The binder, an antibody Fv, covered a largely helical surface of a GYD family protein, where small nonpolar side chains lay among charged and polar ones. All structures and binding outcomes described here came from computation, not from experiment.

Target sequence: MPTYAAIATIETGQFQNAQELAAIWGDVRADLEAQDCDLQDAYVLLGERDVLLVFDAPDREAALQASIAAERYGIDMQTMEAMDVEKLGDVVQDL

Starting Fv: VH: EVQLVESGGGLVQPGGSLRLSCAASGFKFKVYAMSWVRQAPGKGLEWVSVIYASEIINYADSVKGRFTISRHNSKNTLYLQMNSLRAEDTAVYYCARDFLGMDVWGQGTTVTVSS VL: DIVMTQSPSFLSASVGDRVTITCRASQGINEVDLAWYQQKPGKAPKLLIYAASSLQSGVPSRFSGSGSGTEFTLTISSLQPEDFATYYCQQSKVKSPYTFGQGTKLEIK

Predicted complex (target, then binder):
């Protein structure tokens, strides 16, 4: 399955406490699983954006639907297809 | 095949109670939000309640305090416990799978509240 | 609660006509929360459009949605006999009650 990286910003006024935020992330994970996506990693970021997600999805449509679903929770996701850096060497060698 | 089947509707007197069930099959039930929506005879659609995968719950004001939504994920079943029923609760009750809109609906079960 | 008001409530049209149904929200809503449904008599509703403009799988391309803020539209570009039904918009803002519009009944002229 292709890998995607999503950089997310969380709307501050959307959540009132840490427990509410944790429940919303549970629903984000469930939405990914509903689209046959597999969440690999999630990181809290220092800086302008808040979270980095790395997940596998069966196709771009599933990844897009996951991004749209996250927007309903007040999570602005910018999702990008990603490739393992070591695989880049394989692509170049086949030229 | 993705399928939702409601049951438990019937005739009940005002002030009575009824429990609706919605049997789900053909999809990963536990990861979807699920809603109940009702439609009174000759009227439009009215959302009743939602339960998310996280089990966060919300209700329409018209049913809050009288109705309780719940789910049993290992049985792939959604429930609606309806107490203190009123004539205005008379409707067809649909369960719906809720992701980006309500993309799967059951056929509905009829609840009639009549004295 | 966010009140969803559809116009018109009733529409008579002929096969081949272009039809537009409007949904107005009582306050600004995020377009990702806006959906359109079709319902035929005696049947459960069917999702047509999600996220204001995204076409649900299996829905004919003559259906389209647009809008943002407080104004949203459903358009049928060339009306077919099977499109005579009642249409509902719905908003689904998380942590708020979901609300449907009152419906638009589309009948054959």
């Amino acid at each position: 399955m292709p890998t995607y990286a999503a950089i997310a910003t969380i709307e501050t006024g959307q959540f009132q406490n840490a427990q509410e935020l944790a429940a919303i992330w549970g629903d984000v994970r469930a939405d990914l699983e509903a689209q046959d996506c597999d969440l690999q990693d999630a990181y809290v970021l220092l800086g302008e954006r808040d979270v980095l997600l790395v997940f596998d999805a069966p196709d771009r449509e599933a990844a897009l639907q996951a991004s749209i679903a996250a927007e309903r929770y007040g999570i602005d996701m910018q999702t990008m297809e990603a490739m393992d850096v070591e695989k880049l060497g394989d692509v170049v060698q086949d030229l | 095949e993705v399928q939702l089947v409601e049951s438990g509707g019937g005739l009940v007197q005002p002030g009575g109670s009824l429990r609706l069930s919605c049997a789900a099959s053909g999809f990963k039930f536990k990861v979807y939000a699920m809603s109940w929506v009702r439609q009174a005879p000759g009227k439009g659609l009215e959302w009743v309640s939602v339960i998310y995968a996280s089990e966060i719950i919300n209700y329409a004001d018209s049913v809050k305090g009288r109705f309780t939504i719940s789910r049993h994920n290992s049985k792939n079943t959604l429930y609606l416990q309806m107490n203190s029923l009123r004539a205005e609760d008379t409707a067809v009750y649909y369960c719906a799978r809720d992701f980006l809109g309500m993309d799967v609906w059951g056929q509905g079960t009829t609840v009639t509240v009549s004295s | 609660d966010i009140v969803m008001t559809q116009s018109p409530s009733f529409l008579s049209a002929s096969v081949g006509d272009r039809v537009t149904i409007t949904c107005r929200a009582s306050q600004g809503i995020n377009e990702v929360d806006l959906a359109w449904y079709q319902q035929k008599p005696g049947k459960a509703p069917k999702l047509l459009i999600y996220a204001a403009s995204s076409l649900q799988s299996g829905v004919p391309s003559r259906f389209s949605g647009s809008g943002s803020g407080t104004e949203f539209t459903l358009t049928i570009s060339s009306l077919q006999p099977e499109d005579f039904a009642t249409y509902y918009c719905q908003q689904s803002k998380v942590k708020s009650p979901y609300t449907f519009g009152q419906g638009t009944k589309l009948e054959i002229k």

Residues are numbered sequentially along each chain, and antibody residues carry the label VH or VL. At the outset, CDR-H1 and CDR-H2 lay along the target from A23 to D36, CDR-H3 reached across to Q65, I68 and A69, and the VL loops gathered around target R72.

## Variant 1: VH Y52M and A53I

With VH Y52M and A53I, the design scored far below the parent. In CDR-H2, the tyrosine had grazed target D27 and Y73, and the alanine D27 and A30. The variant had no reliable docked structure. A branched isoleucine may have crowded the target helix, but the changes were not tested separately.

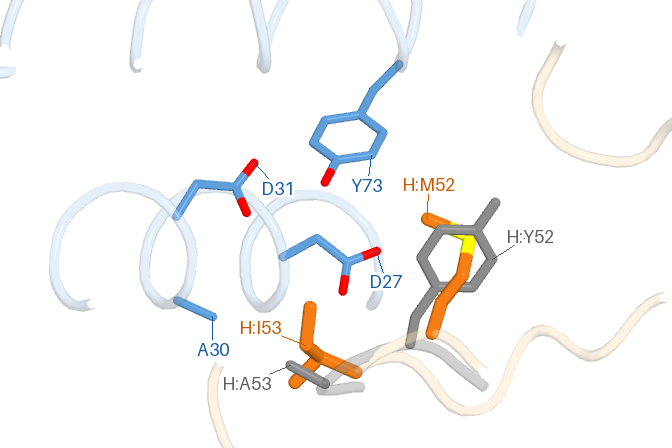
VH Y52M and A53I near target D27, A30, D31 and Y73, with old side chains in gray, new ones in orange and target residues in blue. Each close-up shows one of several predicted models, with close polar atoms joined by dashes; the text goes by what most predictions agree on, which may be fewer bonds.

## Variant 2: VH S54N

VH S54N was predicted to weaken binding sharply. The serine had rested against target A23 and hydrogen-bonded to D27 through both backbone and hydroxyl. Asparagine can also donate hydrogen bonds, yet no convincing complex formed, suggesting that its longer side chain did not suit this close approach.

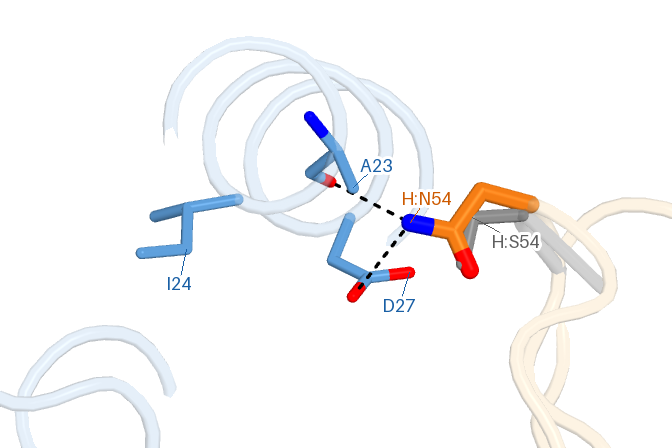
VH S54N beside target A23, I24 and D27.

## Variant 3: VH Y32T and VL V32N

Combining VH Y32T with VL V32N was predicted to diminish binding greatly. The tyrosine had lain against target A34 and hydrogen-bonded to its backbone, while the valine touched I68, E71 and R72. No dependable binding mode remained. Threonine's short reach, asparagine's polarity or both could have been responsible.

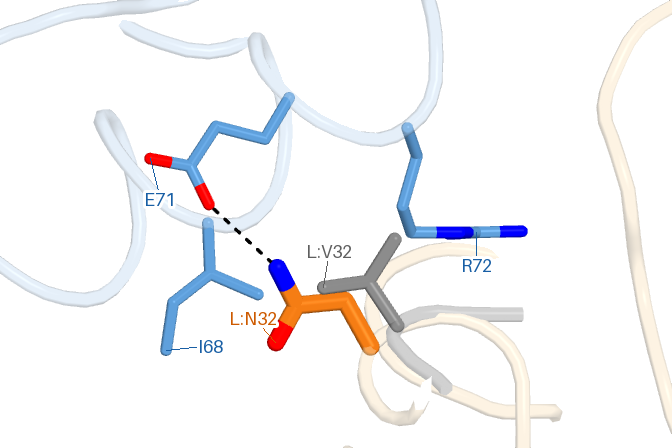
VL V32N with target I68, E71 and R72.

## Variant 4: VH Y32L and I56L

The pair VH Y32L and I56L also scored well below the parent, and its placement on the target was uncertain. Leucine could not reproduce the tyrosine's hydrogen bond to target A34, and the second change reshaped a side chain that had rested on A23. Their separate costs were unknown.

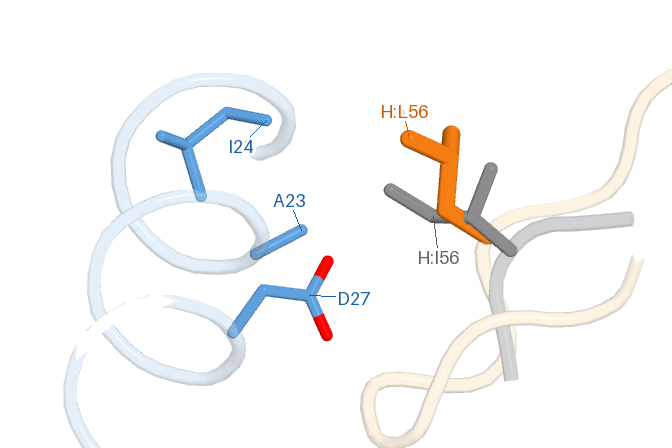
VH I56L near target A23, I24 and D27.

## Variant 5: VH F99L

VH F99L was predicted to weaken binding. The CDR-H3 phenylalanine had touched target D31, Q35 and A69. Leucine kept D31, Q35 and the backbone hydrogen bond to R72, but contacted A34 in place of A69. Elsewhere, VH K28 switched its salt bridge from target D36 to E33, VH Y52 settled against Y73, and VH D98 paired with R72. These gains evidently did not compensate, perhaps because the larger ring better spanned the two target helices.

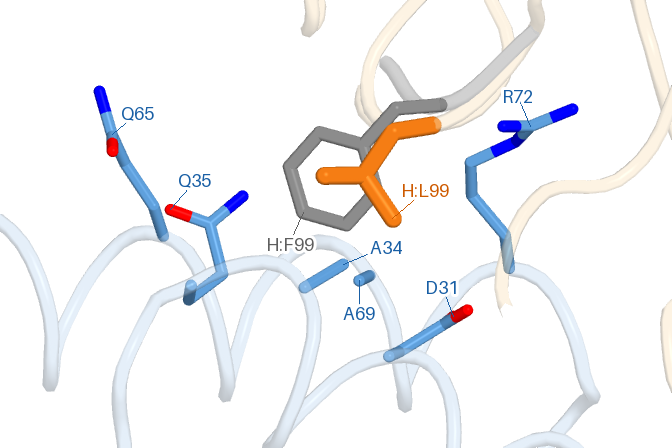
VH F99L among target D31, A34, Q35, Q65, A69 and R72.

## Variant 6: VH Y52K and A53L

VH Y52K with A53L scored far below the parent. The original residues had made only light contact around target D27. Although lysine might have paired with that aspartate, no credible complex emerged. As in variant 1, an aromatic ring was lost while the neighboring alanine grew, and either could have spoiled the fit.

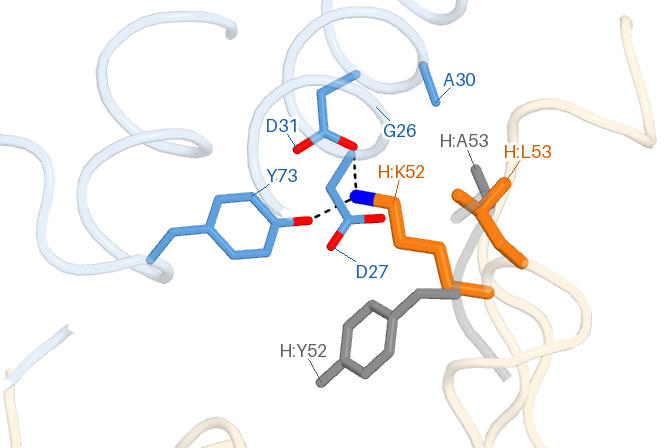
VH Y52K and A53L near target G26, D27, A30, D31 and Y73.

## Variant 7: VL N30K

VL N30K was predicted to boost binding. The CDR-L1 asparagine had only brushed target E71, whereas lysine hydrogen-bonded to the E71 backbone and formed a salt bridge with E11. Its length and positive charge appeared to suit this acidic edge of the site. This variant became the parent.

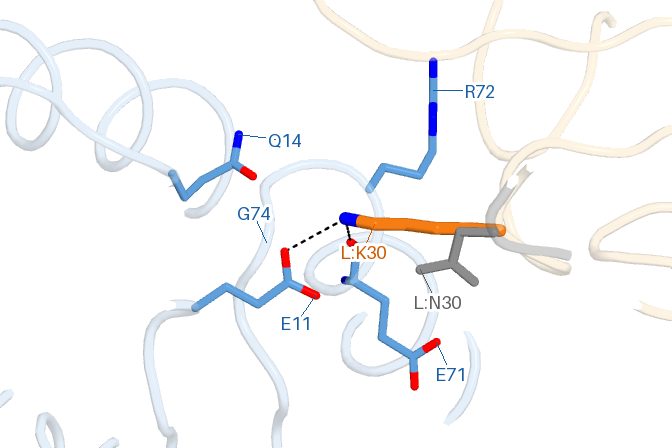
VL N30K with target E11, Q14, E71, R72 and G74.

## Variant 8: VL V32F

Introducing VL V32F was predicted to diminish binding severely. Valine had nestled against target I68, E71 and R72, but with phenylalanine the Fv found no reliable position. Since both residues are nonpolar, the ring was probably too large for the space.

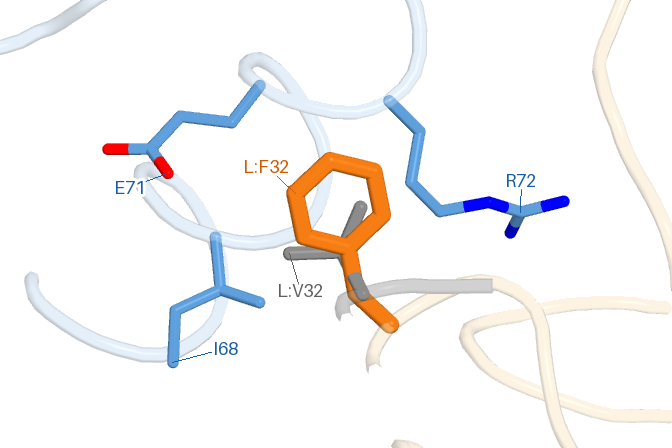
VL V32F against target I68, E71 and R72.

## Variant 9: VH S54G

VH S54G scored below the parent. Glycine preserved the backbone hydrogen bond to target D27 but lost the one from the hydroxyl. Together with the asparagine result, this suggested that the position needed a side chain both small and able to donate a hydrogen bond.

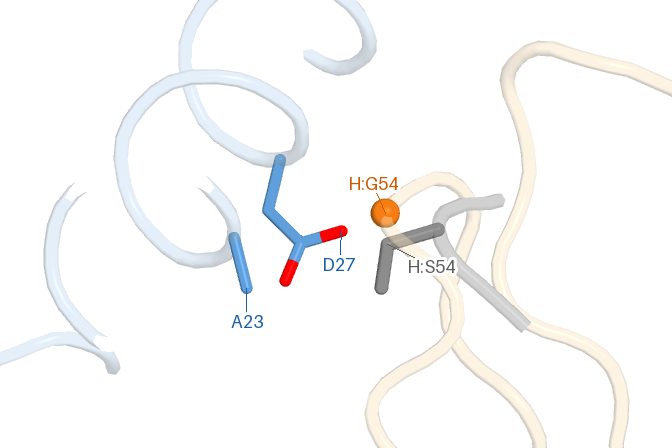
VH S54G beside target A23 and D27.

## Variant 10: VH L100G

A large drop in predicted binding followed VH L100G. The CDR-H3 leucine had covered target Q65, I68 and A69, and the glycine variant could not be docked with confidence. Removing the side chain presumably uncovered this largely nonpolar patch and may also have loosened the loop.

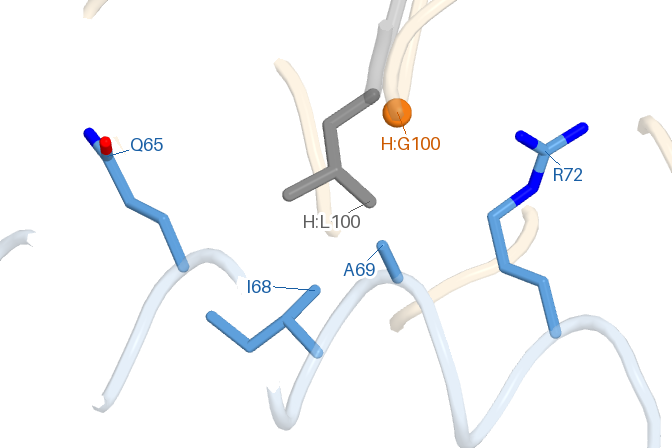
VH L100G near target Q65, I68, A69 and R72.

## Variant 11: VH F99L and L100E

Together, VH F99L and L100E scored far below the parent, leaving no trustworthy complex. The original pair had covered target D31, Q35, Q65, I68 and A69. VH F99L alone had been less damaging in an earlier parent, so placing a carboxylate against I68 and A69 probably added to the loss.

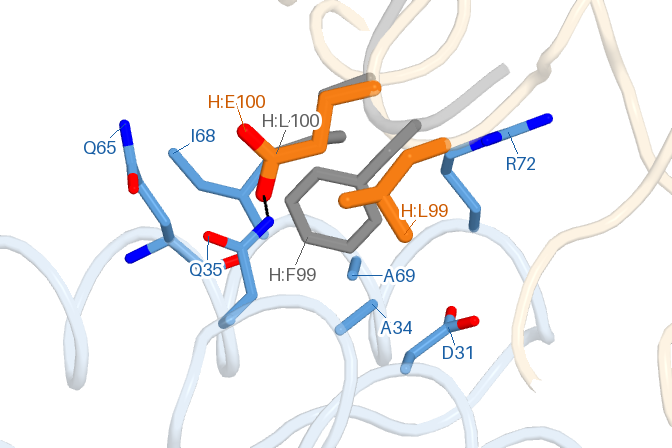
VH F99L and L100E among target D31, A34, Q35, Q65, I68, A69 and R72.

## Variant 12: VH V31A and Y52F

VH V31A with Y52F was predicted to strengthen binding. Alanine retained the contacts with target E33 and A34 but gave up A30, and phenylalanine lay against D27 as tyrosine had. VH K28 gained contact with E33, while the salt bridge from VL K30 to E11 and a hydrogen bond from VL Y98 to R72 disappeared. The contacts did not readily explain the gain, and neither change could be credited alone. Both were carried into the new parent.

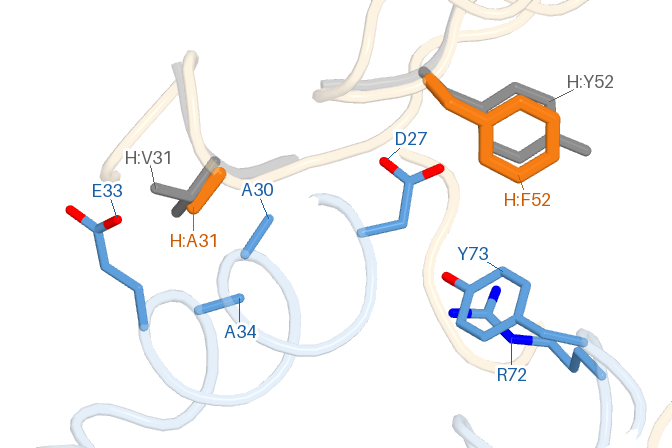
VH V31A and Y52F with target D27, A30, E33, A34, R72 and Y73.

## Variant 13: VL V94P

The VL V94P variant scored below the parent. Both valine and proline touched target R72, so the contacts offered no explanation. Proline may have constrained the CDR-L3 backbone unfavorably.

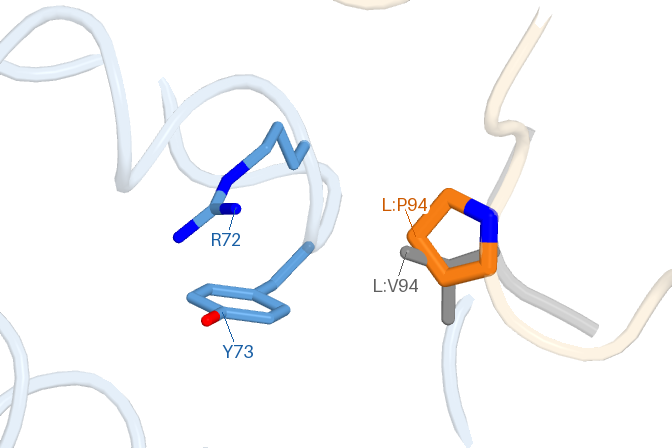
VL V94P near target R72 and Y73.

## Variant 14: VH I56V and VL S54L

Pairing VH I56V with VL S54L was predicted to boost binding. The shorter valine only skimmed target A23, on which isoleucine had rested. In CDR-L2, leucine just reached target I68, where serine had made no consistent contact. Such marginal contacts left the source of the gain unclear. Both changes were retained in the next parent.

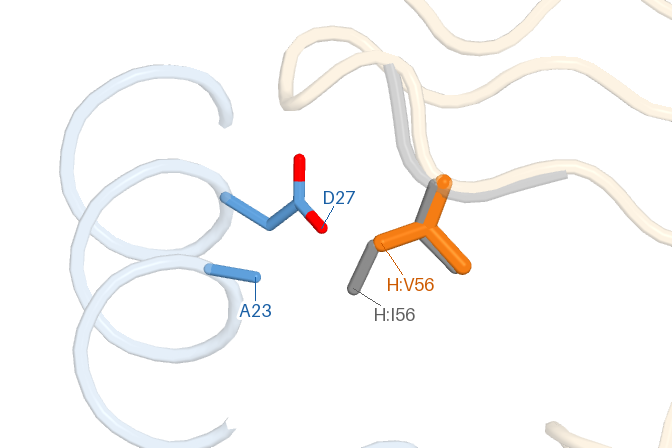
VH I56V beside target A23 and D27.

## Variant 15: VL K30Y

VL K30Y was predicted to weaken binding substantially. Tyrosine hydrogen-bonded to target E11, but the lysine's bond to the E71 backbone was lost, along with its positive charge. As with the original asparagine, a neutral side chain seemed less suited to this acidic edge. Lysine was kept.

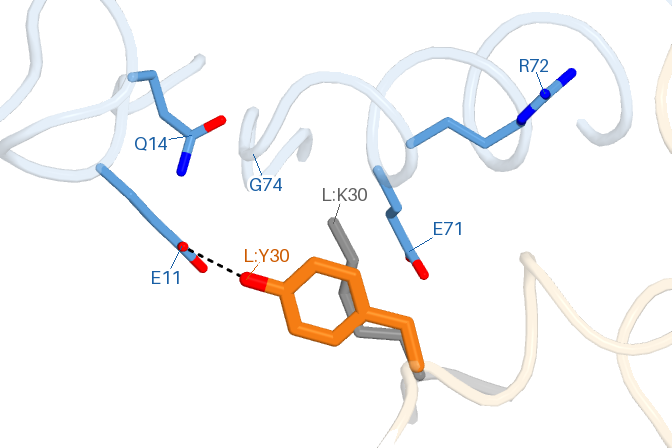
VL K30Y with target E11, Q14, E71, R72 and G74.

## The resulting design

Variant 14 was the best design overall. It carried VH V31A, Y52F and I56V with VL N30K and S54L, scored far above the starting Fv, and had a confidently modelled interface.

Final Fv: VH: EVQLVESGGGLVQPGGSLRLSCAASGFKFKAYAMSWVRQAPGKGLEWVSVIFASEVINYADSVKGRFTISRHNSKNTLYLQMNSLRAEDTAVYYCARDFLGMDVWGQGTTVTVSS VL: DIVMTQSPSFLSASVGDRVTITCRASQGIKEVDLAWYQQKPGKAPKLLIYAASLLQSGVPSRFSGSGSGTEFTLTISSLQPEDFATYYCQQSKVKSPYTFGQGTKLEIK

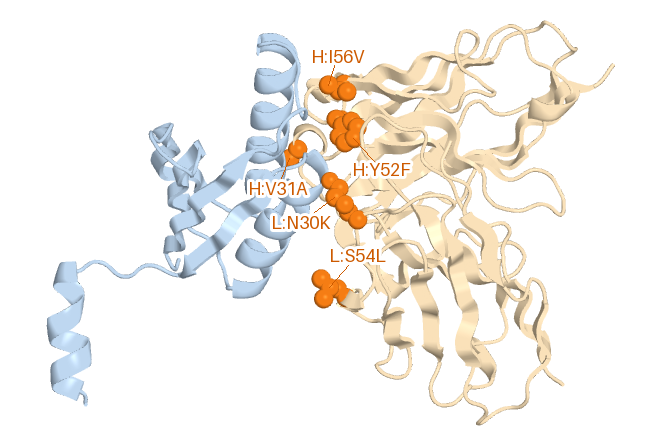
The final complex, with the target in pale blue, the binder in pale orange and side chains that differ from the start as orange spheres.

The predictions favored a nonpolar center, with the aromatic VH F99 spanning target D31, Q35, Q65 and A69, and VH L100 covering Q65, I68 and A69. Beside them, the compact VL V32 suited the surface formed by target I68, E71 and R72. Around this center, they favored a small hydrogen-bond donor at VH 54 for target D27, and lysine at VL 30 for the E71 backbone. The best design also kept an aromatic ring at VH 52, alanine at VH 53 and tyrosine at VH 32, although these positions were varied only in pairs. VL Y50 bonded to target Q65 and VL K95 to Q14 and E20, but neither was tested.

The predictions argued against shrinking the nonpolar CDR-H3 pair or adding an acid there, against a bulky ring at VL 30 or VL 32, against lengthening or removing the VH S54 side chain, and against proline at VL 94.